Interviewer: The surface this antibody Fv covers on its target, a phosphoesterase from Vallitalea, is mostly loops with a few helical residues, and it mixes charged and aromatic side chains.

The target sequence is: MKILVISDTHGNLRNVIKVIKDTKDIDRIIHLGDYERDVEELEIISNVPIDFVPGNCDFNSYAPREKILDFYGLKIFITHGHYYDVKWEYDTILKAAKQKKVDLVLFGHTHVSLVENIDDITIINPGSISLPRDGKGCSFGILEIENNGKFHITIKKMEKKQKNY

The starting design is: VH: QVQLVQSGAEVKKPGASVKVSCKAFGYNFIDFNIHWVRQAPGQGLEWVGWINAYTGNTNYAQKFQGRVTMTRDTSISTAYMELSRLRSDDTAVYYCARSGPDDDSDGAMAYWGQGTMVTVSS VL: DIQMTQSPSSVSASVGDRVTIACRASQSISDALNWYQQRPGKAPQLLIYAASDLYSGVPSRFSGSGSGTDFTLTINSLQPEDFATYYCQQYLTRHLTFGGGTKLEIK

Here is the predicted structure of the unmutated complex.
């Protein structure tokens, strides 16, 4: 199973559309918020299921704020992250993940990509596909899950084109 | 429209406690932190602390650790700040403020309450 | 805690002048700096966040610059409503701190 993990699209889907076209065999998309309304447009242009959560900029959302997904026994906690102060620390989100007994945490909000394994929990931020804050370009995640629940995560950066022309 | 409405002015004696309320309107209360900032007469702004409205977790400035308690009631979209063992130098206007409008402004205070004057005098 | 030092503590200027206000952090804070305006008897108002990003509705005569330890608020072509006290505030750590303020007075 190959999952496209994206966050913080902020109304700009140009890069997401390119990634969907350039990446073969995407089975699912996970969108981690800001903006949830971008998921409506993604549903039109993609033919795959989309799991999503709202971000802090998704005012008046009725969608579940957080979810636990299960693929082949791999338990995945998805949240935008703003509830757990992820701009300053990861202790609170890790505590929540331990209480939920999950293997993976996917979050956004910071616009900075991250992959870390802490206490047998892997925390993953794909960064922002539209508005990166780390100076290293727009990014997204490719999460591959085998039928035995083993997984591999790759953070990919998009080349920043020279402005002009 | 985002609005923060605070409780009215208070006069307290030294050694007492005060609890100031801050009711939020025009947004989903649990999606943004609430800061508390005070200003003594003729003085600058002093950050007191903040509360995460979703988790209830708090962070207090070192100066107030042990004397301040911040709480919230999500059912009525209201944050509270209680300051105990009051002394005359706690006389100030106390503001609540919501964190900013987007991801990059979590540490910014974009929306402010009207302020609550707390006077501590014998 | 990160100490924020503003200079000058006060400045006198005329309508139409250009004014700069400095803010210095005791350690590098990257771009984690906000600027506020406070008129007498009013709550503070956010002007600039992330050192240089103009908050919605703030006039373009306001600008912020700097990173690391040294930051500047610039007001081009002062207007009567700009006479107020200005504060910087860091948010690199979750223990936020304000500068001491700069009072801008009419000359």
């Amino acid at each position: 199973m190959k999952i496209l993990v994206i966050s913080d699209t902020h109304g700009n889907l140009r890069n997401v559309i390119k990634v969907i076209k350039d990446t073969k065999d995407i089975d699912r998309i996970i969108h981690l918020g800001d903006y949830e309304r971008d998921v409506e447009e993604l549903e039109i242009i993609s033919n795959v299921p989309i799991d999503f959560v709202p971000g802090n900029c998704d005012f008046n959302s009725y969608a579940p704020r957080e979810k636990i997904l299960d693929f082949y026994g791999l338990k995945i906690f998805i949240t935008h992250g703003h509830y757990y102060d992820v701009k300053w620390e990861y202790d609170t989100i890790l505590k929540a993940a331990k209480q939920k007994k999950v293997d993976l945490v996917l979050f956004g909000h910071t616009h900075v990509s991250l992959v870390e394994n802490i206490d047998d929990i892997t925390i993953i931020n794909p960064g922002s596909i539209s508005l990166p804050r780390d100076g290293k370009g727009c990014s997204f995640g490719i999460l591959e899950i085998e039928n035995n629940g083993k997984f591999h995560i790759t953070i990919k950066k998009m080349e920043k084109k020279q402005k002009n022309y | 429209q985002v609005q923060l409405v605070q409780s009215g002015a208070e006069v307290k004696k030294p050694g007492a406690s005060v609890k100031v309320s801050c009711k939020a309107f025009g947004y989903n209360f649990i999606d943004f932190n609430i800061h508390w900032v005070r200003q003594a007469p003729g003085q600058g702004l002093e950050w007191v602390g903040w509360i995460n409205a979703y988790t209830g977790n708090t962070n207090y400035a070192q100066k107030f650790q042990g004397r301040v308690t911040m709480t919230r009631d999500t059912s009525i979209s209201t944050a509270y700040m209680e300051l105990s063992r009051l002394r005359s130098d706690d006389t100030a206007v106390y503001y609540c403020a919501r964190s900013g409008p987007d991801d990059d402004s979590d540490g910014a205070m974009a929306y402010w309450g009207q302020g609550t004057m707390v006077t501590v005098s014998s | 805690d990160i100490q924020m030092t503003q200079s000058p503590s006060s400045v006198s200027a005329s309508v139409g002048d250009r004014v700069t206000i400095a803010c210095r952090a005791s350690q590098s804070i990257s771009d984690a700096l906000n600027w506020y305006q406070q008129r007498p008897g009013k709550a503070p108002q956010l002007l600039i966040y992330a050192a240089s990003d103009l908050y919605s509705g703030v006039p373009s005569r306001f600008s912020g610059s700097g990173s690391g330890t040294d930051f500047t608020l610039t007001i081009n072509s002062l207007q009567p409503e700009d006479f107020a006290t200005y504060y910087c505030q860091q948010y690199l750590t979750r223990h936020l701190t304000f500068g001491g303020g700069t009072k801008l007075e009419i000359k």

How should I read the variants?

Designer: The structures and binding effects are all computed rather than measured, so they may be mistaken. Binder residues carry VH or VL and are numbered sequentially along each chain, not by an antibody scheme. Residues without a chain label are the target's.

Interviewer: After VH Asp31Leu, does the Fv bind more or less avidly?

Designer: Far less avidly, the prediction says. In CDR-H1, the aspartate forms a salt bridge with the target's Arg65 and hydrogen bonds to His82 and Tyr83. A leucine side chain can do neither, which probably explains the loss, though the variant cannot be placed reliably on the target. The starting design remains the current lead.

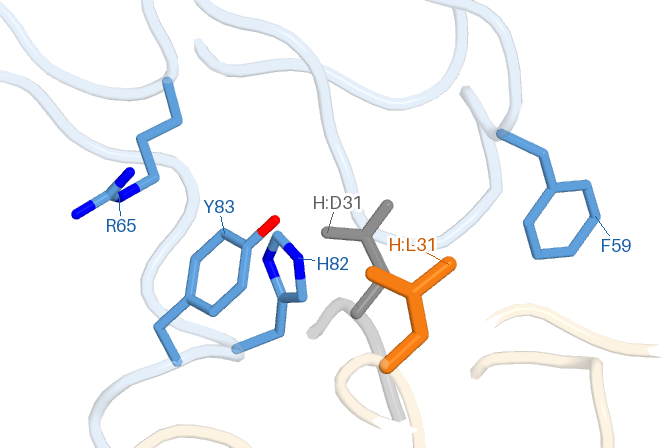
VH Asp31Leu, with the old side chain gray, the new one orange, and target Phe59, Arg65, His82 and Tyr83 blue. Throughout, dashed lines are the polar contacts of just the one model drawn; the text follows the consensus of the predictions, so the two can differ.

Interviewer: Which way does VH Asn57Ile shift affinity?

Designer: Neither way; predicted affinity is about the same. This CDR-H2 asparagine only grazes Thr92. Isoleucine rests against that residue, and VH Thr55 gains contact with Tyr84, but the extra packing brings no evident benefit. The change is not kept.

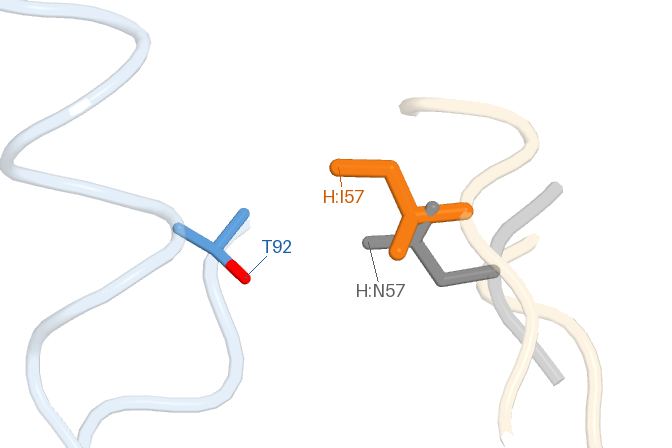
VH Asn57Ile beside target Thr92.

Interviewer: Does VH Asp106Tyr favour or disfavour binding?

Designer: It is predicted to disfavour binding. The CDR-H3 aspartate lies against Lys87, Trp88 and His109, and hydrogen bonds to that histidine. Tyrosine yields no dependable model of the complex, so I can only infer that a bulky, neutral ring suits this spot beside a lysine less well than an acid does. The current lead stands.

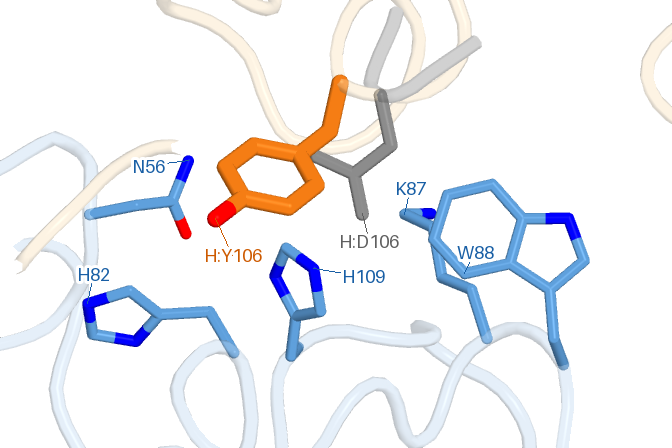
VH Asp106Tyr among target Asn56, His82, Lys87, Trp88 and His109.

Interviewer: Does VH Thr55Asp weaken binding?

Designer: Yes, predicted binding falls sharply, so threonine stays. This CDR-H2 residue merely brushes Tyr83, and the variant's placement is uncertain, so the contacts do not explain the size of the drop. One possibility is the cost of stripping water from a new charge at the edge of the interface.

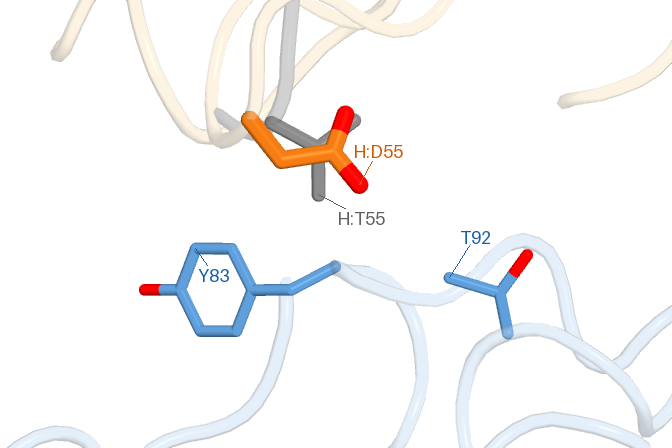
VH Thr55Asp with target Tyr83 and Thr92.

Interviewer: Does VH Asp106Glu weaken or strengthen the grip on the target?

Designer: It strengthens the predicted grip. Glutamate keeps the packing against Trp88 and His109 and the hydrogen bond to His109, and it adds a salt bridge with Lys87. Its extra methylene plausibly gives the same charge the reach it needs.

The interface also shifts elsewhere. VH Tyr54 now meets Arg65, VH Thr55 meets Tyr84, and VH Pro101 meets Phe59. Meanwhile VH Asp31 loses its hydrogen bond to His82, and packing is lost between VH Trp50 and Asp85 and between VH Asp104 and Arg133. This variant becomes the current lead.

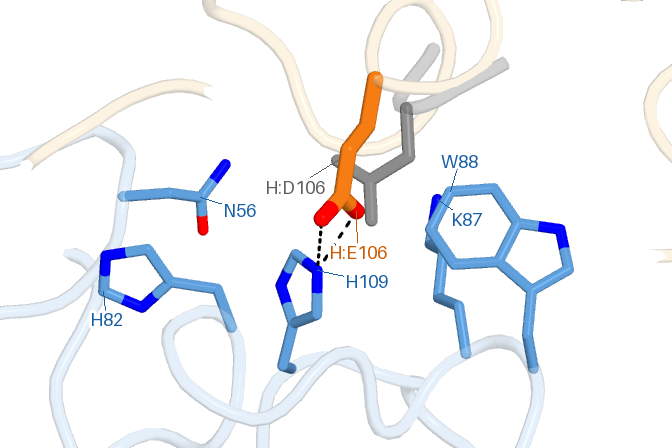
VH Asp106Glu among target Asn56, His82, Lys87, Trp88 and His109.

Interviewer: What is the effect of VH Tyr54Phe on binding?

Designer: Negative, as modelled. The CDR-H2 tyrosine leans on Arg65 and Tyr83 and hydrogen bonds to Glu66. Phenylalanine sits against Tyr83 and Tyr84, but loses both Glu66 and Arg65. The two side chains differ only by a hydroxyl, which seems to help anchor the ring. Tyrosine is retained.

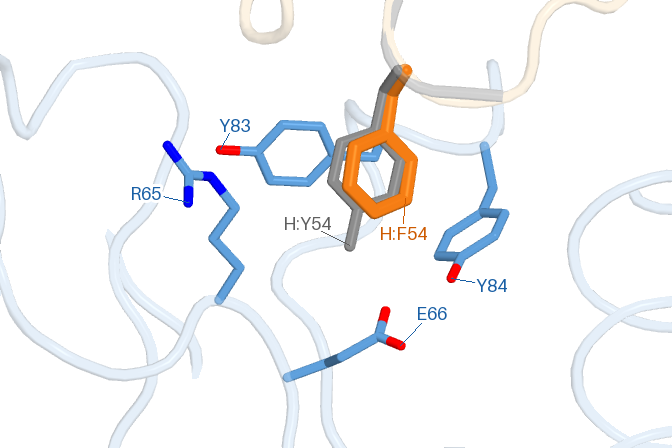
VH Tyr54Phe with target Arg65, Glu66, Tyr83 and Tyr84.

Interviewer: With VL Leu92Arg, does the Fv bind more or less avidly?

Designer: Apparently neither; computed binding looks unchanged. Leucine and arginine alike only skim Trp88 from this CDR-L3 position, which may be why such different side chains are tolerated. The current lead keeps leucine.

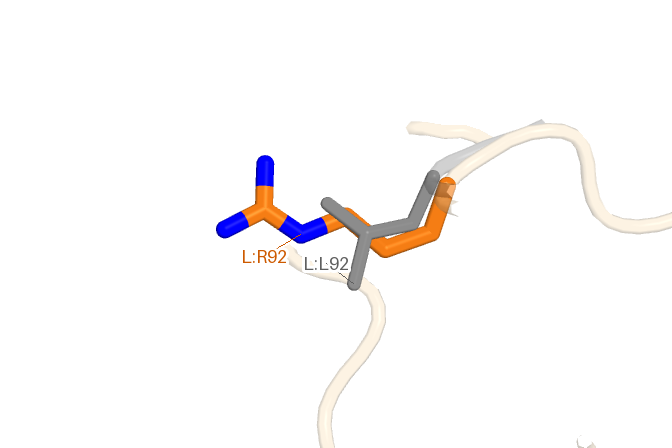
The old and new side chains of VL Leu92Arg.

Interviewer: Predict the direction in which VL Asp31Asn moves affinity.

Designer: Neither direction; affinity is expected to hold level. This CDR-L1 position makes no consistent contact with the target as either acid or amide, so removing the charge appears to cost little. The change is not carried forward.

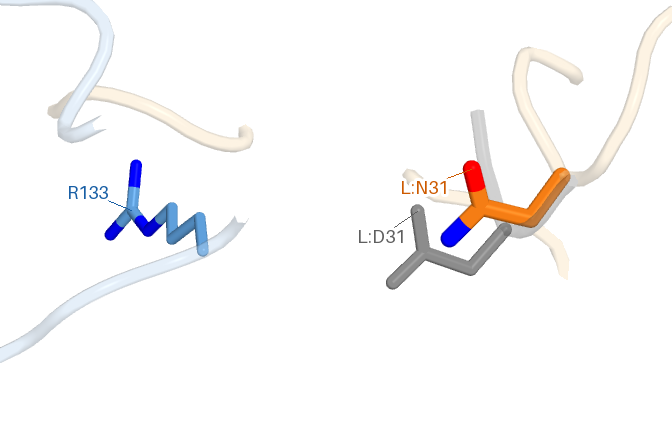
VL Asp31Asn with target Arg133.

Interviewer: Comment on whether VH Asp103Leu favours or disfavours binding.

Designer: It strongly disfavours predicted binding. This CDR-H3 aspartate hydrogen bonds to His10, Asn56 and His111 and nestles against His111, while its backbone bonds to Lys87. It also sits near Asp8 and Asp34, so removing its charge might look like relief from repulsion. But the leucine variant has no trustworthy bound arrangement. I infer that the polar network outweighs that repulsion, and that a greasy side chain is poorly matched to it. Aspartate stays.

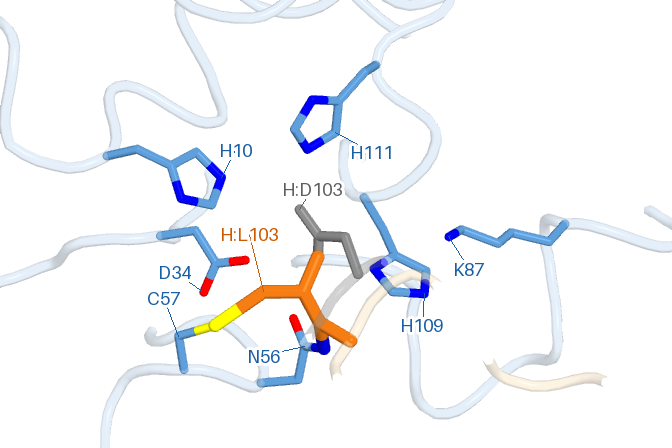
VH Asp103Leu among target His10, Asp34, Asn56, Lys87, His109 and His111.

Interviewer: Does VL Arg94Tyr weaken binding?

Designer: Yes, according to the prediction. The CDR-L3 arginine lies along Trp88 and Glu89 and forms a salt bridge with that glutamate. Tyrosine keeps only the Trp88 contact, suggesting that aromatic packing cannot make up for the lost charge pair. The current lead keeps arginine.

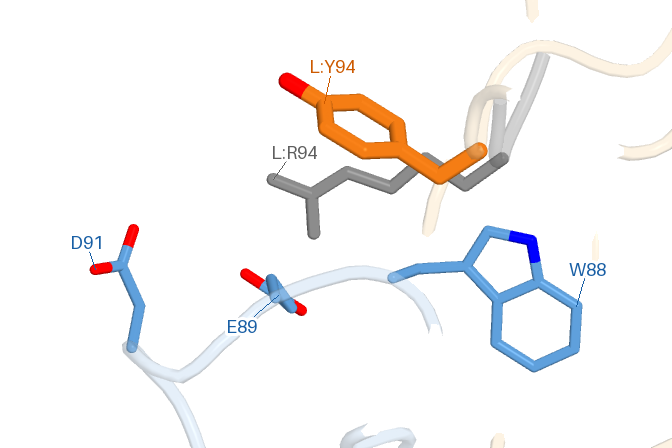
VL Arg94Tyr with target Trp88, Glu89 and Asp91.

Interviewer: Does VL Thr93Ser loosen or tighten the grip?

Designer: Neither; the modelled grip is essentially unchanged. Both residues make only glancing contact with Trp88 from CDR-L3, so threonine's extra methyl group seems to contribute little. The change is not adopted.

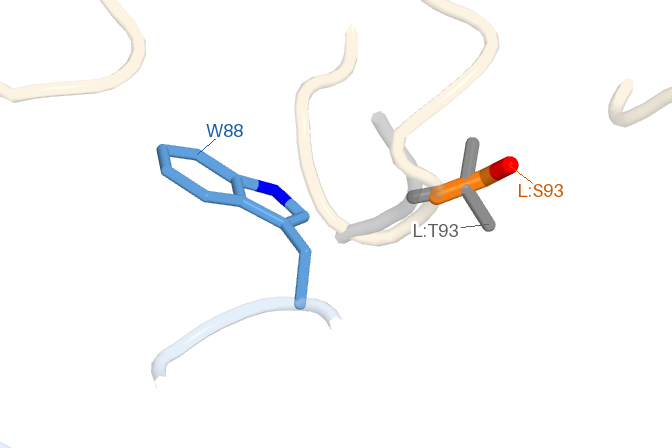
VL Thr93Ser beside target Trp88.

Interviewer: What is the effect of VL Ala32Asp?

Designer: Positive, for predicted binding. The CDR-L1 alanine has no lasting contact with the target, whereas aspartate forms a salt bridge with Lys87. VL Tyr91 also comes to rest against that lysine, while the backbone hydrogen bond to it from VH Asp103 disappears. The new charge pair plausibly more than repays that loss. This variant, which also carries VH Glu106, becomes the current lead.

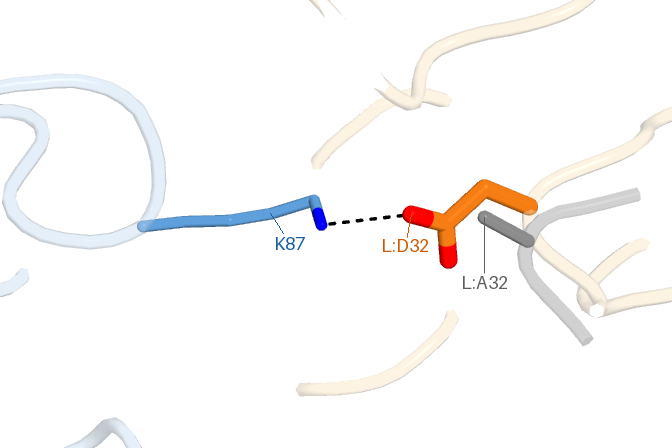
VL Ala32Asp beside target Lys87.

Interviewer: After VL Leu96Phe, is binding more or less avid?

Designer: More avid, by prediction. Leucine at this CDR-L3 position does not engage the target consistently, but phenylalanine packs against Trp88. The larger, flat ring probably reaches a part of the tryptophan that leucine leaves uncovered. The change joins VH Glu106 and VL Asp32 in the current lead.

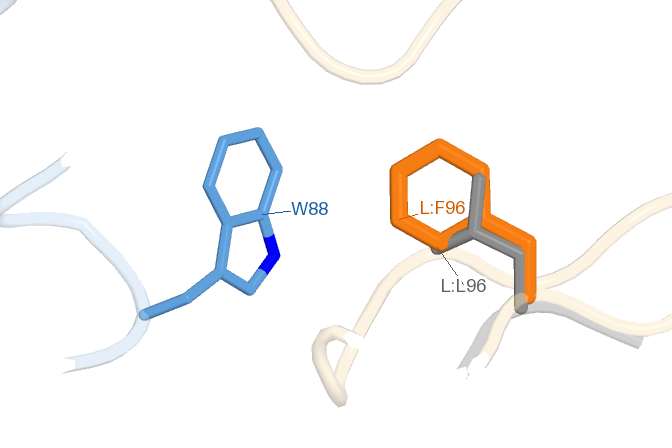
VL Leu96Phe beside target Trp88.

Interviewer: In which direction does VH Tyr54Arg shift affinity?

Designer: Downward; predicted affinity drops a long way. In the current lead, the tyrosine contacts Arg65, Tyr83 and Tyr84 and hydrogen bonds to Glu66. Arginine retains only the Tyr83 packing and puts a positive charge near Arg65. VH Ile30 also loses contact with Arg65, and VH Asp103 loses a salt bridge with Arg133, although VH Glu106 gains packing with Lys87 and no longer crowds Asp85's like charge.

Both phenylalanine and arginine forfeit the Glu66 bond, and repulsion from Arg65 may explain arginine's larger penalty. Tyrosine stays.

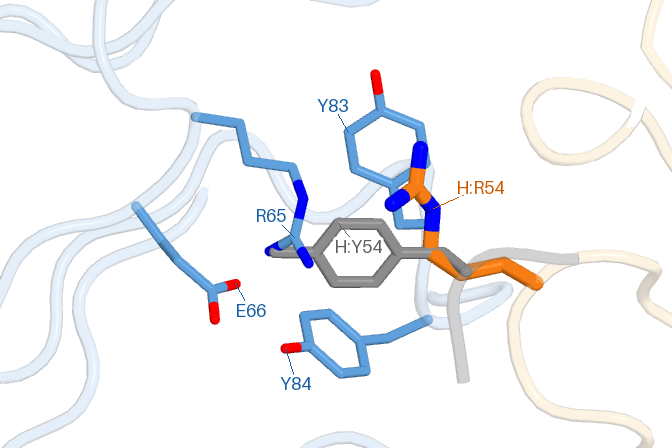
VH Tyr54Arg with target Arg65, Glu66, Tyr83 and Tyr84.

Interviewer: Is VH Asn28Thr favourable or unfavourable for binding?

Designer: Neither, as computed. Either residue makes only marginal contact with Arg65 from CDR-H1. VH Glu106 picks up packing against Lys87 without an apparent benefit, and the current lead stays as it is.

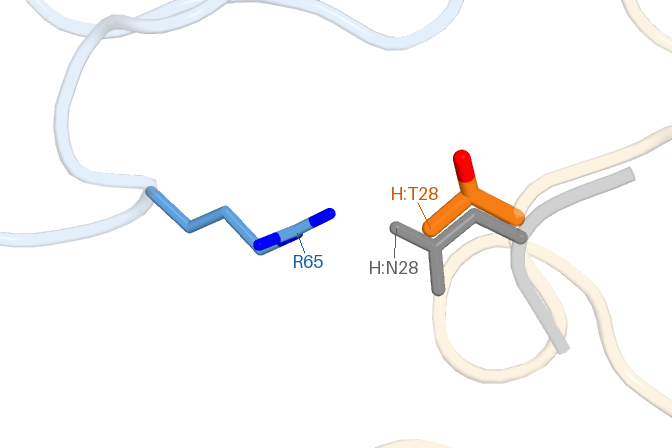
VH Asn28Thr beside target Arg65.

Interviewer: Which design ranks best overall?

Designer: The one combining VH Asp106Glu, VL Ala32Asp and VL Leu96Phe. It is predicted to bind far better than the starting design, with moderate confidence in the modelled interface.

Its sequence is: VH: QVQLVQSGAEVKKPGASVKVSCKAFGYNFIDFNIHWVRQAPGQGLEWVGWINAYTGNTNYAQKFQGRVTMTRDTSISTAYMELSRLRSDDTAVYYCARSGPDDDSEGAMAYWGQGTMVTVSS VL: DIQMTQSPSSVSASVGDRVTIACRASQSISDDLNWYQQRPGKAPQLLIYAASDLYSGVPSRFSGSGSGTDFTLTINSLQPEDFATYYCQQYLTRHFTFGGGTKLEIK

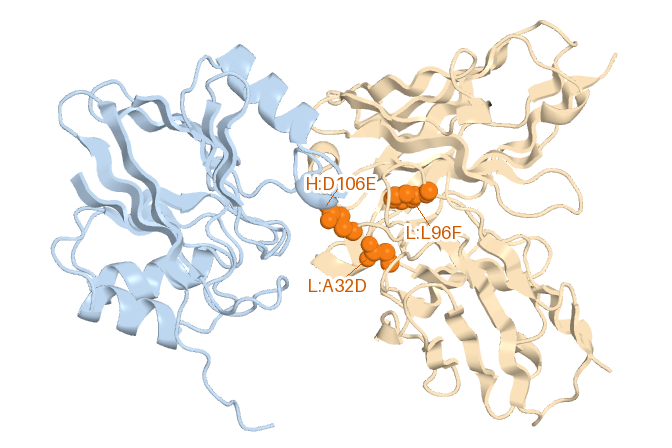
The whole final complex, with the target pale blue, the binder pale orange, and the side chains that differ from the start as orange spheres.

Interviewer: What does this target want from a binder?

Designer: The predictions favour matched charges and aromatic packing around Lys87 and Trp88. That means aspartate at VL 32 to pair with the lysine, phenylalanine at VL 96 against the tryptophan, and arginine at VL 94, which bridges to Glu89 and Asp91 in the final model. At VH 106 they favour glutamate against Trp88 and His109, although its own salt bridge with Lys87 is absent from that model.

Around Arg65 and Tyr83, they favour aspartate at VH 31 and tyrosine at VH 54, with its hydroxyl available to Glu66. Near Asn56, His111 and Arg133, they favour aspartate at VH 103, despite the neighbouring target acids.

They argue against leucine in place of the acids at VH 31 and VH 103, tyrosine at VH 106 or VL 94, phenylalanine or especially arginine at VH 54, and aspartate at VH 55. The changes tried at VH 28, VH 57, VL 31, VL 92 and VL 93 make little predicted difference, but VH 55 shows that light contact alone does not make a position safe to change.